# Minibinder design against S-adenosylmethionine decarboxylase proenzyme

The target is S-adenosylmethionine decarboxylase proenzyme from Actinomycetes, possibly a single domain of it.

Target sequence: MSIDAGTLQPVGLFTGQHVLAELEGVSAELLDDEQFLTDALNSALDRSQATVCDVISKRFDPQGVTVLALLSESHASLHSYPENGSIFIDVFTCGNRAQPERAVNLLAESLNPTNVNCRTIRRGHDYETGLT

Starting binder sequence: NNMSEEEREEYAEFMKYIIRLLKRNVKKIAKEAKEVKESGELSEEEKEEILEKKRRKLRAIIQILEKAKKKGVDTKDRREALKAAKKLLKELQ

Modelled complex:
């Protein structure tokens, strides 16, 4: 008796993409605008097929903003450093529907950085299969 | 440059929203700059420091609005925000 294996699934039973970005040369004054950063991140995530469940933010004294977004299967965050003109962005999504690179690219367009350092890390049980 | 049609549409819709946020920011900057100029509590040096931060923010906003046009987003809101930001920047010189 042969066993019908059905449709072969791609590797990655527990897989996600973790996009880490560092933007430089951003206006200190935009980076210190809590509401603008919150609204821009929320919109970028929404337009990148991520489901945002909740968002919290805080502006620190004397400057700097953190925004944390809870997504249906993951998270996103930003941490701004107006004193350096820089911002760290972290978008982690599971599955194939959300497009974390798009979210980061859109958010960057709202900030007009002079330099972007962006890196995507695959995560999960099968991340080793991408080693070739 | 080599964005798909879907990517161009998502960029445009996102930037239309960002432009509305920036338009509101220009209005907020104008109100706050007036309050700073009219303050009886701030030294002239303190006023200038605060106003220079507002000028820097206006310049950043202008750059974003101009880049949006170069990337194909040229809406009424963009043109109005840009005109308001440039006018305010000139008034704050």
């Amino acid at each position: 008796m042969s066993i019908d294996a059905g449709t072969l699934q791609p590797v990655g039973l527990f897989t996600g993409q973790h996009v880490l970005a560092e933007l430089e040369g951003v206006s200190a004054e935009l980076l210190d605008d809590e509401q603008f950063l919150t609204d821009a991140l929320n919109s970028a995530l929404d337009r990148s097929q991520a489901t945002v469940c909740d968002v919290i933010s805080k502006r620190f004294d004397p400057q700097g903003v953190t925004v944390l977004a809870l997504l249906s299967e993951s998270h996103a965050s930003l941490h701004s450093y107006p004193e350096n003109g820089s911002i760290f962005i972290d978008v982690f999504t599971c599955g194939n529907r959300a497009q974390p690179e798009r979210a980061v690219n859109l958010l960057a367009e709202s900030l007009n950085p002079t330099n972007v350092n962006c890196r995507t890390i695959r995560r999960g049980h099968d991340y080793e299969t991408g080693l070739t | 440059n080599n964005m798909s049609e879907e990517e161009r549409e998502e960029y445009a819709e996102f930037m239309k929203y960002i432009i509305r946020l920036l338009k509101r920011n220009v209005k907020k900057i104008a109100k706050e700059a007036k309050e700073v100029k009219e303050s009886g509590e701030l030294s002239e040096e303190e006023k200038e420091e605060i106003l220079e931060k507002k000028r820097r923010k206006l310049r950043a906003i202008i750059q974003i609005l101009e880049k949006a046009k170069k990337k194909g987003v040229d809406t009424k809101d963009r043109r109005e925000a840009l005109k308001a930001a440039k006018k305010l920047l000139k008034e704050l010189q």

All structures and binding outcomes here come from computational prediction, and none has been measured.

1. The first variant swaps Tyr11 to His in the binder's first helix, and the predicted effect is negative. Tyrosine lies against the target's Glu109, whereas histidine touches Leu106 instead. The smaller ring may be too short to cover the same surface, so the starting design remains the running best.

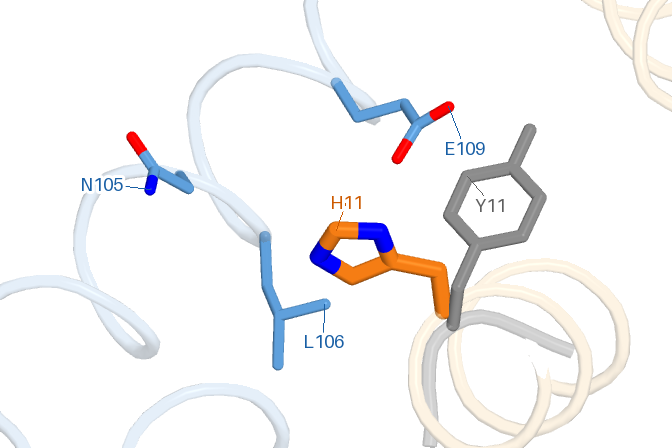
Tyr11 to His near the target's Asn105, Leu106 and Glu109, with the old side chain in gray, the new one in orange and target residues in blue. The close-ups each come from a single predicted structure, whose polar contacts are dashed; the text counts only contacts that most of the models share.

2. Swapping Tyr11 to Phe has a strongly negative predicted effect. The ring still meets the target's Glu109, but the binder's Glu10 loses its salt bridge to the target's Arg47. Both replacements lack tyrosine's hydroxyl, which suggests that the group matters, although no hydrogen bond from it is seen.

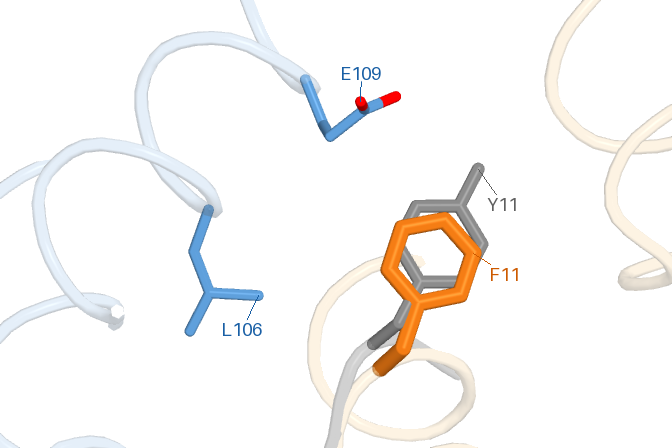
Tyr11 to Phe beside the target's Leu106 and Glu109.

3. In the binder's second helix, Ile64 to His is strongly negative in the prediction. Isoleucine nestles against the target's Leu111 and Asn112, where a helix gives way to a loop. With histidine, the binder has no reliable modelled placement. A flat, polar ring is probably a poor substitute for a branched hydrocarbon beside leucine.

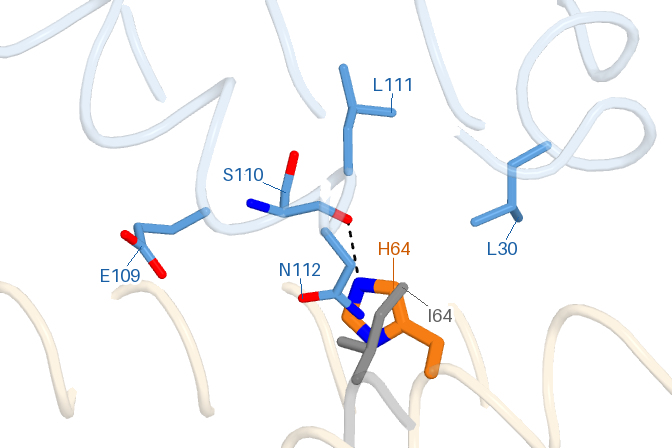
Ile64 to His among the target's Leu30, Glu109, Ser110, Leu111 and Asn112.

4. For Ile64 to Asn, the predicted effect is also strongly negative. The complex again becomes too uncertain for new contacts to be read. Asparagine is close to isoleucine in size, so polarity, more than bulk, looks like the problem it shares with histidine.

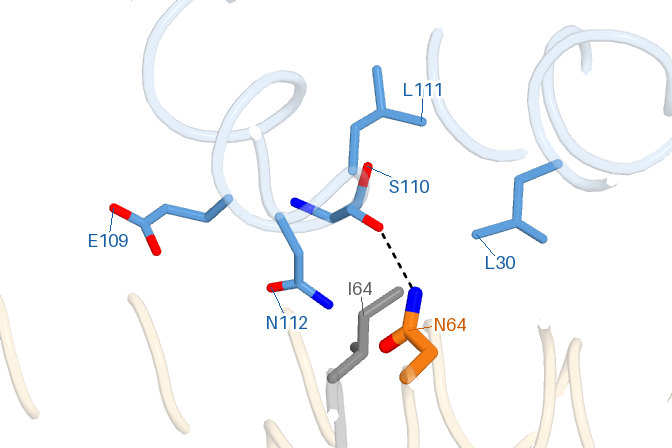
Ile64 to Asn with the target's Leu30, Glu109, Ser110, Leu111 and Asn112.

5. Ile62 to Arg, also in the second helix, has a positive predicted effect. Neither side chain makes lasting contact with the target, so the interface does not explain the gain. Arginine may simply suit a solvent-facing stretch of helix better. This variant becomes the running best, and Arg62 is carried forward.

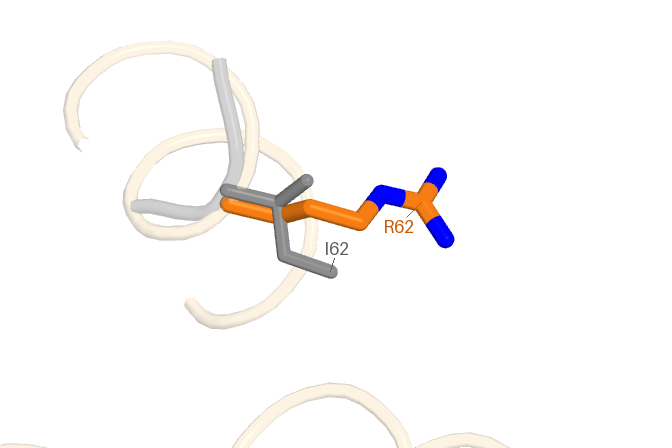
Ile62 to Arg, with no target residue close enough to be drawn.

6. Back in the first helix, the predicted effect of Glu13 to Arg is negative. Glutamate rests against the target's Arg47. Arginine keeps that contact but brings two positive charges close together, probably replacing a mild attraction with repulsion.

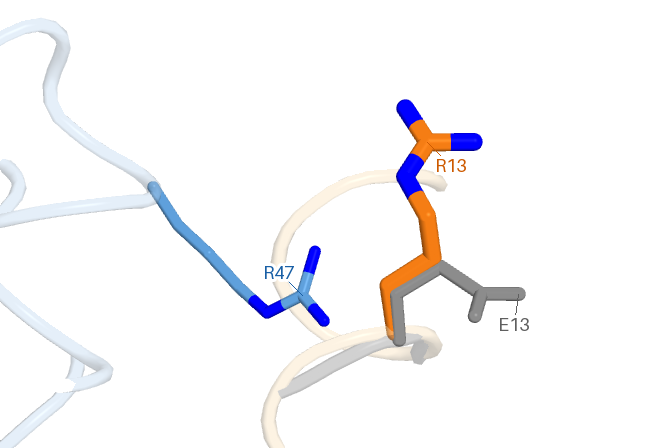
Glu13 to Arg next to the target's Arg47.

7. Changing Lys71 to Arg in the second helix gives a strongly negative predicted effect. Both side chains form a salt bridge with the target's Glu109, so the contacts do not account for the drop. Keeping the charge is evidently not enough, perhaps because arginine's broader tip fits less well.

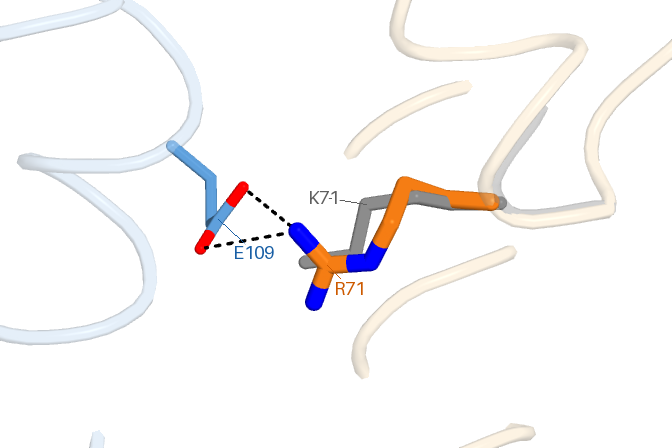
Lys71 to Arg beside the target's Glu109.

8. With Glu13 to Phe, the prediction is negative. The new ring lies along the target's Arg47, as glutamate does, and the binder's Phe14 picks up a contact with that arginine too. Since both a neutral and a positive replacement fare worse, glutamate's negative charge probably helps even without a salt bridge.

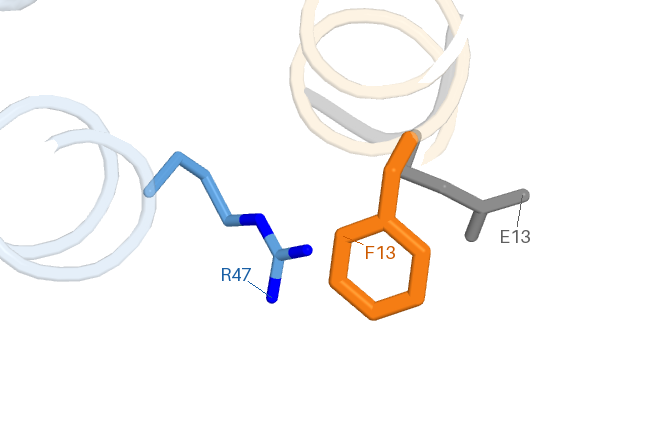
Glu13 to Phe alongside the target's Arg47.

9. Tyr17 to Leu, in the first helix, has a strongly negative predicted effect. Tyrosine covers the target's Asp39 and Ser43, while leucine only grazes Ser43 and Arg47. The binder's Phe14 gains contact with Arg47, but its Met15 lets go of the target's Glu109. This polar stretch of target helix seems to need tyrosine's reach and broad face.

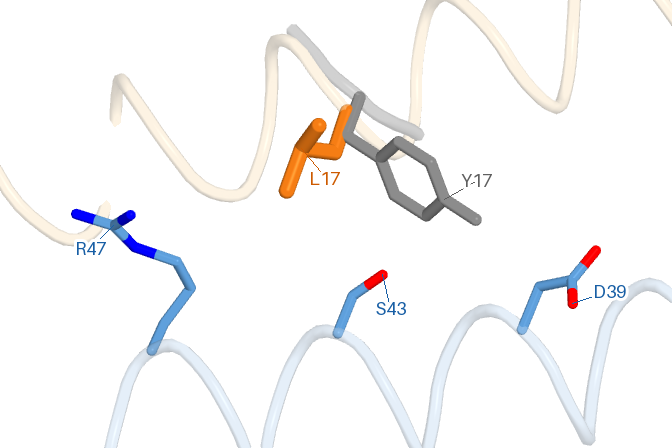
Tyr17 to Leu near the target's Asp39, Ser43 and Arg47.

10. Swapping Phe14 to His in the first helix is positive in the prediction. Phenylalanine sits between two target helices, against Ser43, Ala44, Leu106 and Ser110. Histidine stays in contact with all four and adds hydrogen bonds to both serines and the Leu106 backbone. The binder's Lys57 also gains contact with the target's Leu30. The benefit likely comes from a compact ring whose nitrogens pair with polar groups that phenylalanine can only cover. His14 joins Arg62 in the running best.

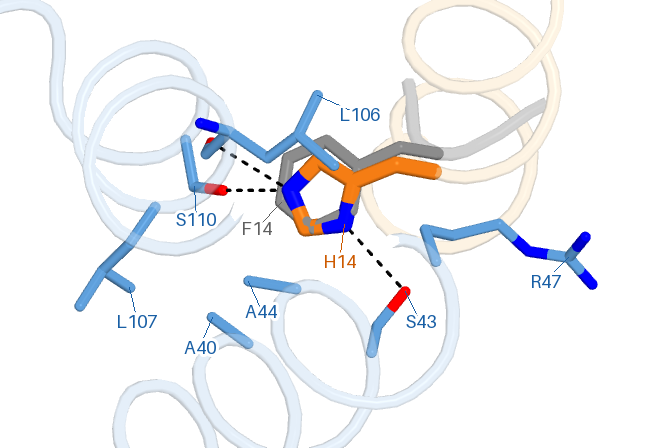
Phe14 to His among the target's Ala40, Ser43, Ala44, Arg47, Leu106, Leu107 and Ser110.

11. Glu7 to Ala, early in the first helix, has a neutral predicted effect. Either side chain only brushes the target's Arg102, so there seems to be little interaction to lose. The running best keeps Glu7.

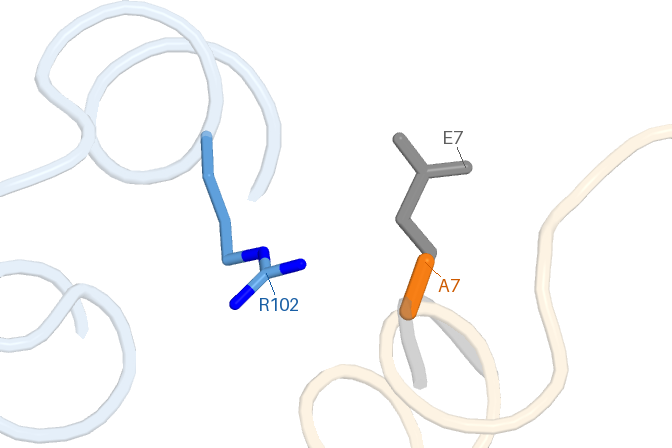
Glu7 to Ala near the target's Arg102.

12. The predicted effect of His14 to Trp is strongly negative. Tryptophan keeps the hydrogen bond to the target's Leu106 backbone and spreads onto Ala40 and Arg47, but loses the bonds to Ser43 and Ser110. The binder's Glu6 gives up its salt bridge to the target's Arg102, and Glu10 switches from Arg47 to Arg102. The binder's Tyr17 gains a hydrogen bond to the target's Asp39 backbone, while its Arg20 comes close to the like charge of Arg47. The double ring appears too large, displacing the helix around it.

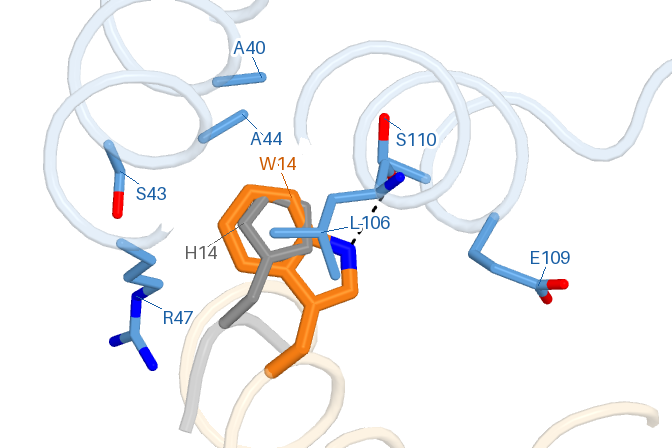
His14 to Trp among the target's Ala40, Ser43, Ala44, Arg47, Leu106, Glu109 and Ser110.

13. In the second helix, Lys57 to Tyr is predicted to be neutral. Lysine lies across the target's Glu29 and Leu30 and forms a salt bridge with Asp33 in a loop. Tyrosine touches all three and hydrogen bonds to Asp33, while the binder's Ile64 trades the target's Leu111 for Leu30. The two arrangements seem comparable, and Lys57 stays.

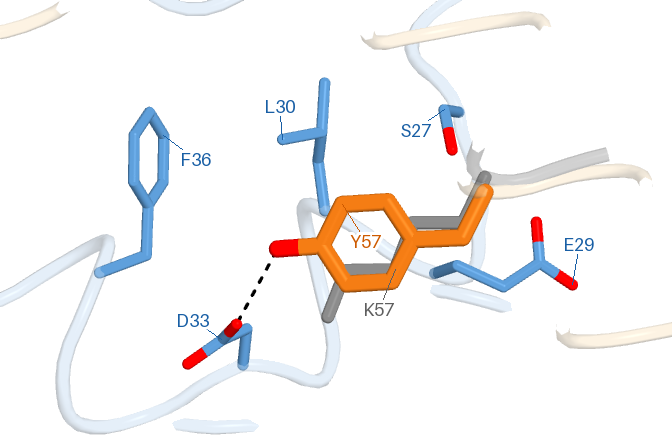
Lys57 to Tyr with the target's Ser27, Glu29, Leu30, Asp33 and Phe36.

14. Lys71 to Asn has a negative predicted effect. Short and uncharged, asparagine hardly reaches the target's Glu109, and the salt bridge disappears. That loss plausibly costs something, but arginine keeps the bridge and suffers a larger drop, so the preference seems to be for lysine itself.

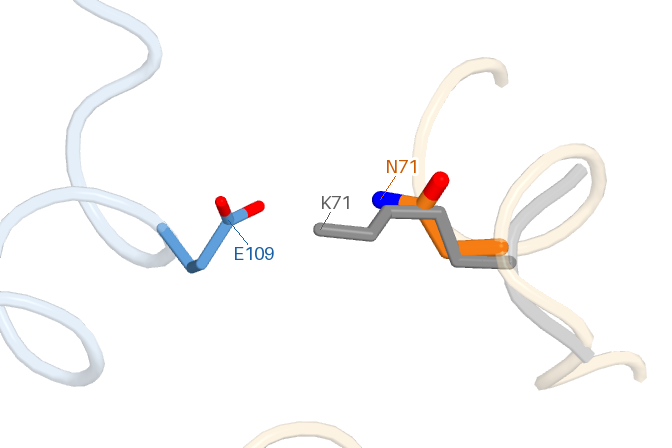
Lys71 to Asn near the target's Glu109.

15. For Glu6 to Met, near the start of the first helix, the predicted effect is negligible. Glutamate's salt bridge with the target's Arg102 gives way to a glancing contact. This pair is probably exposed at the rim of the interface, where water weakens charge attraction. The swap is not kept.

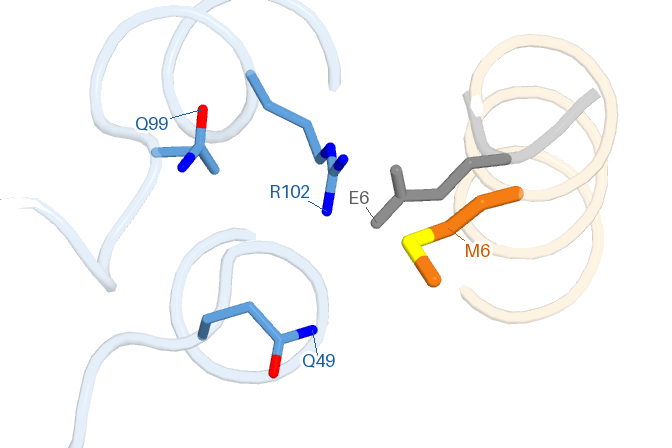
Glu6 to Met near the target's Gln49, Gln99 and Arg102.

16. Glu6 to Val is likewise neutral in the prediction. Valine only skims the target's Arg102, and the binder's Lys57 loses touch with the target's Leu30. With two differently shaped nonpolar residues tolerated, the Glu6 salt bridge looks dispensable. The running best is unchanged.

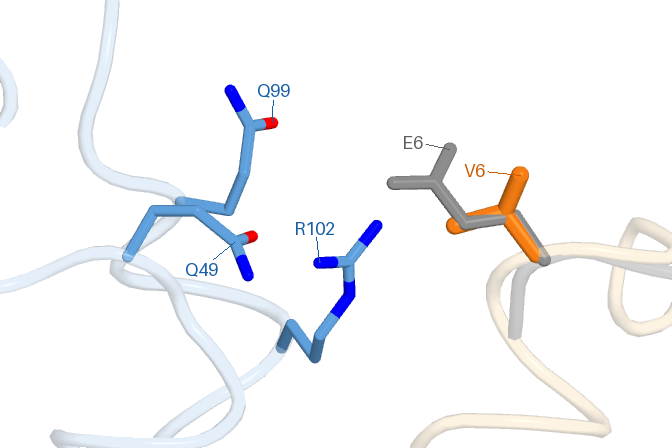
Glu6 to Val with the target's Gln49, Gln99 and Arg102.

17. Swapping Arg56 to Ala in the second helix has no appreciable predicted effect. Arginine runs alongside the target's Glu29 and forms a salt bridge with it, whereas alanine scarcely makes contact. This charge pair also seems to add little, though Arg56 remains in the running best.

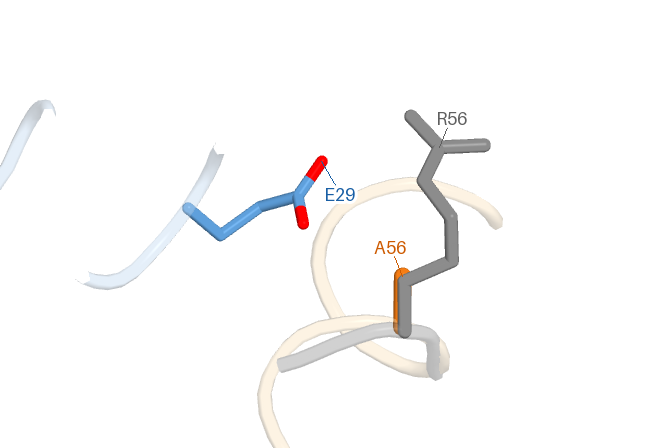
Arg56 to Ala beside the target's Glu29.

18. Ile64 to Asn, now made with His14 and Arg62 in place, has a strongly negative predicted effect. Isoleucine's fit against the target's Leu111 and Asn112 again gives way to a complex that cannot be modelled reliably. The gains elsewhere apparently cannot compensate for losing this hydrophobic anchor.

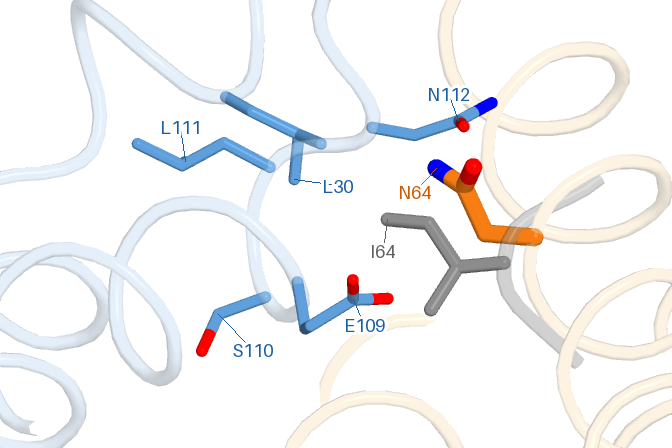
Ile64 to Asn, laid onto the earlier design's pose, with the target's Leu30, Glu109, Ser110, Leu111 and Asn112.

19. Glu10 to Asp, in the first helix, gives a neutral predicted effect. Glutamate touches the target's Arg47 and Arg102 and forms a salt bridge with Arg47. Aspartate bridges to both but lies against only Arg47, and the binder's Lys57 loses its contact with the target's Leu30. Either acid seems to suit this basic patch, and Glu10 stays.

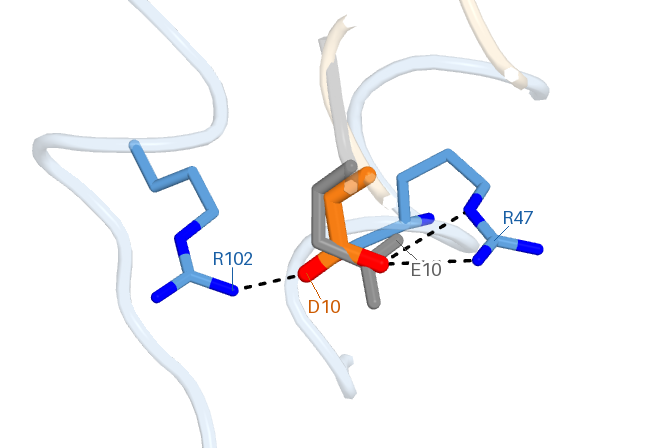
Glu10 to Asp with the target's Arg47 and Arg102.

The best design overall is variant 10, which carries Ile62 to Arg and Phe14 to His. It is predicted to be far better than the starting design, and its interface is modelled with confidence.

Final binder sequence: NNMSEEEREEYAEHMKYIIRLLKRNVKKIAKEAKEVKESGELSEEEKEEILEKKRRKLRAIRQILEKAKKKGVDTKDRREALKAAKKLLKELQ

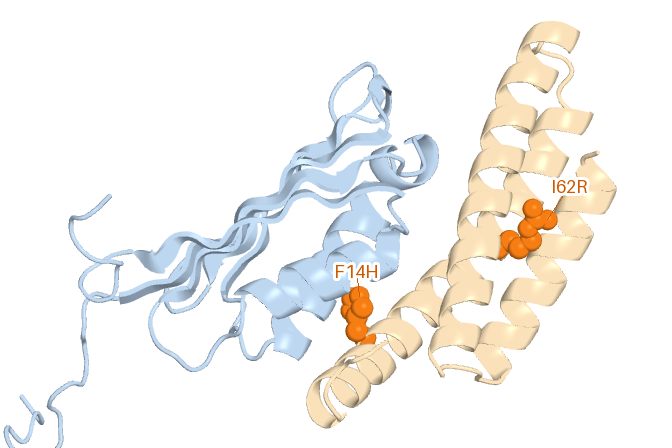
The whole final complex, with the target in pale blue, the binder in pale orange and the side chains that differ from the start as orange spheres.

Against this target, the predictions favor a compact, hydrogen-bonding ring at binder position 14, where histidine pairs with the target's Ser43, Ser110 and Leu106 backbone. They favor tyrosine at binder position 11, against the target's Leu106 and Glu109, and at position 17, over Asp39 and Ser43. Binder position 64 appears to need a hydrophobic side chain such as isoleucine beside the target's Leu111. The binder's Ile18, Leu21 and Leu22 form a hydrophobic patch around the target's Phe36, though no variant tests them.

Among charged binder residues, the predictions favor lysine at position 71, facing the target's Glu109, and glutamate at position 13, beside Arg47. Arginine is preferred to isoleucine at position 62, away from the target. There is room for change at binder positions 6, 7 and 56, while position 10 accepts either acid and position 57 takes lysine or tyrosine.

The predictions weigh against tryptophan's bulk at binder position 14, polar residues at 64, smaller replacements for either tyrosine and a positive charge beside the target's Arg47. They also caution against assuming that a similar side chain is safe, since Tyr11 to Phe and Lys71 to Arg both keep their contact with the target's Glu109 and still fare far worse.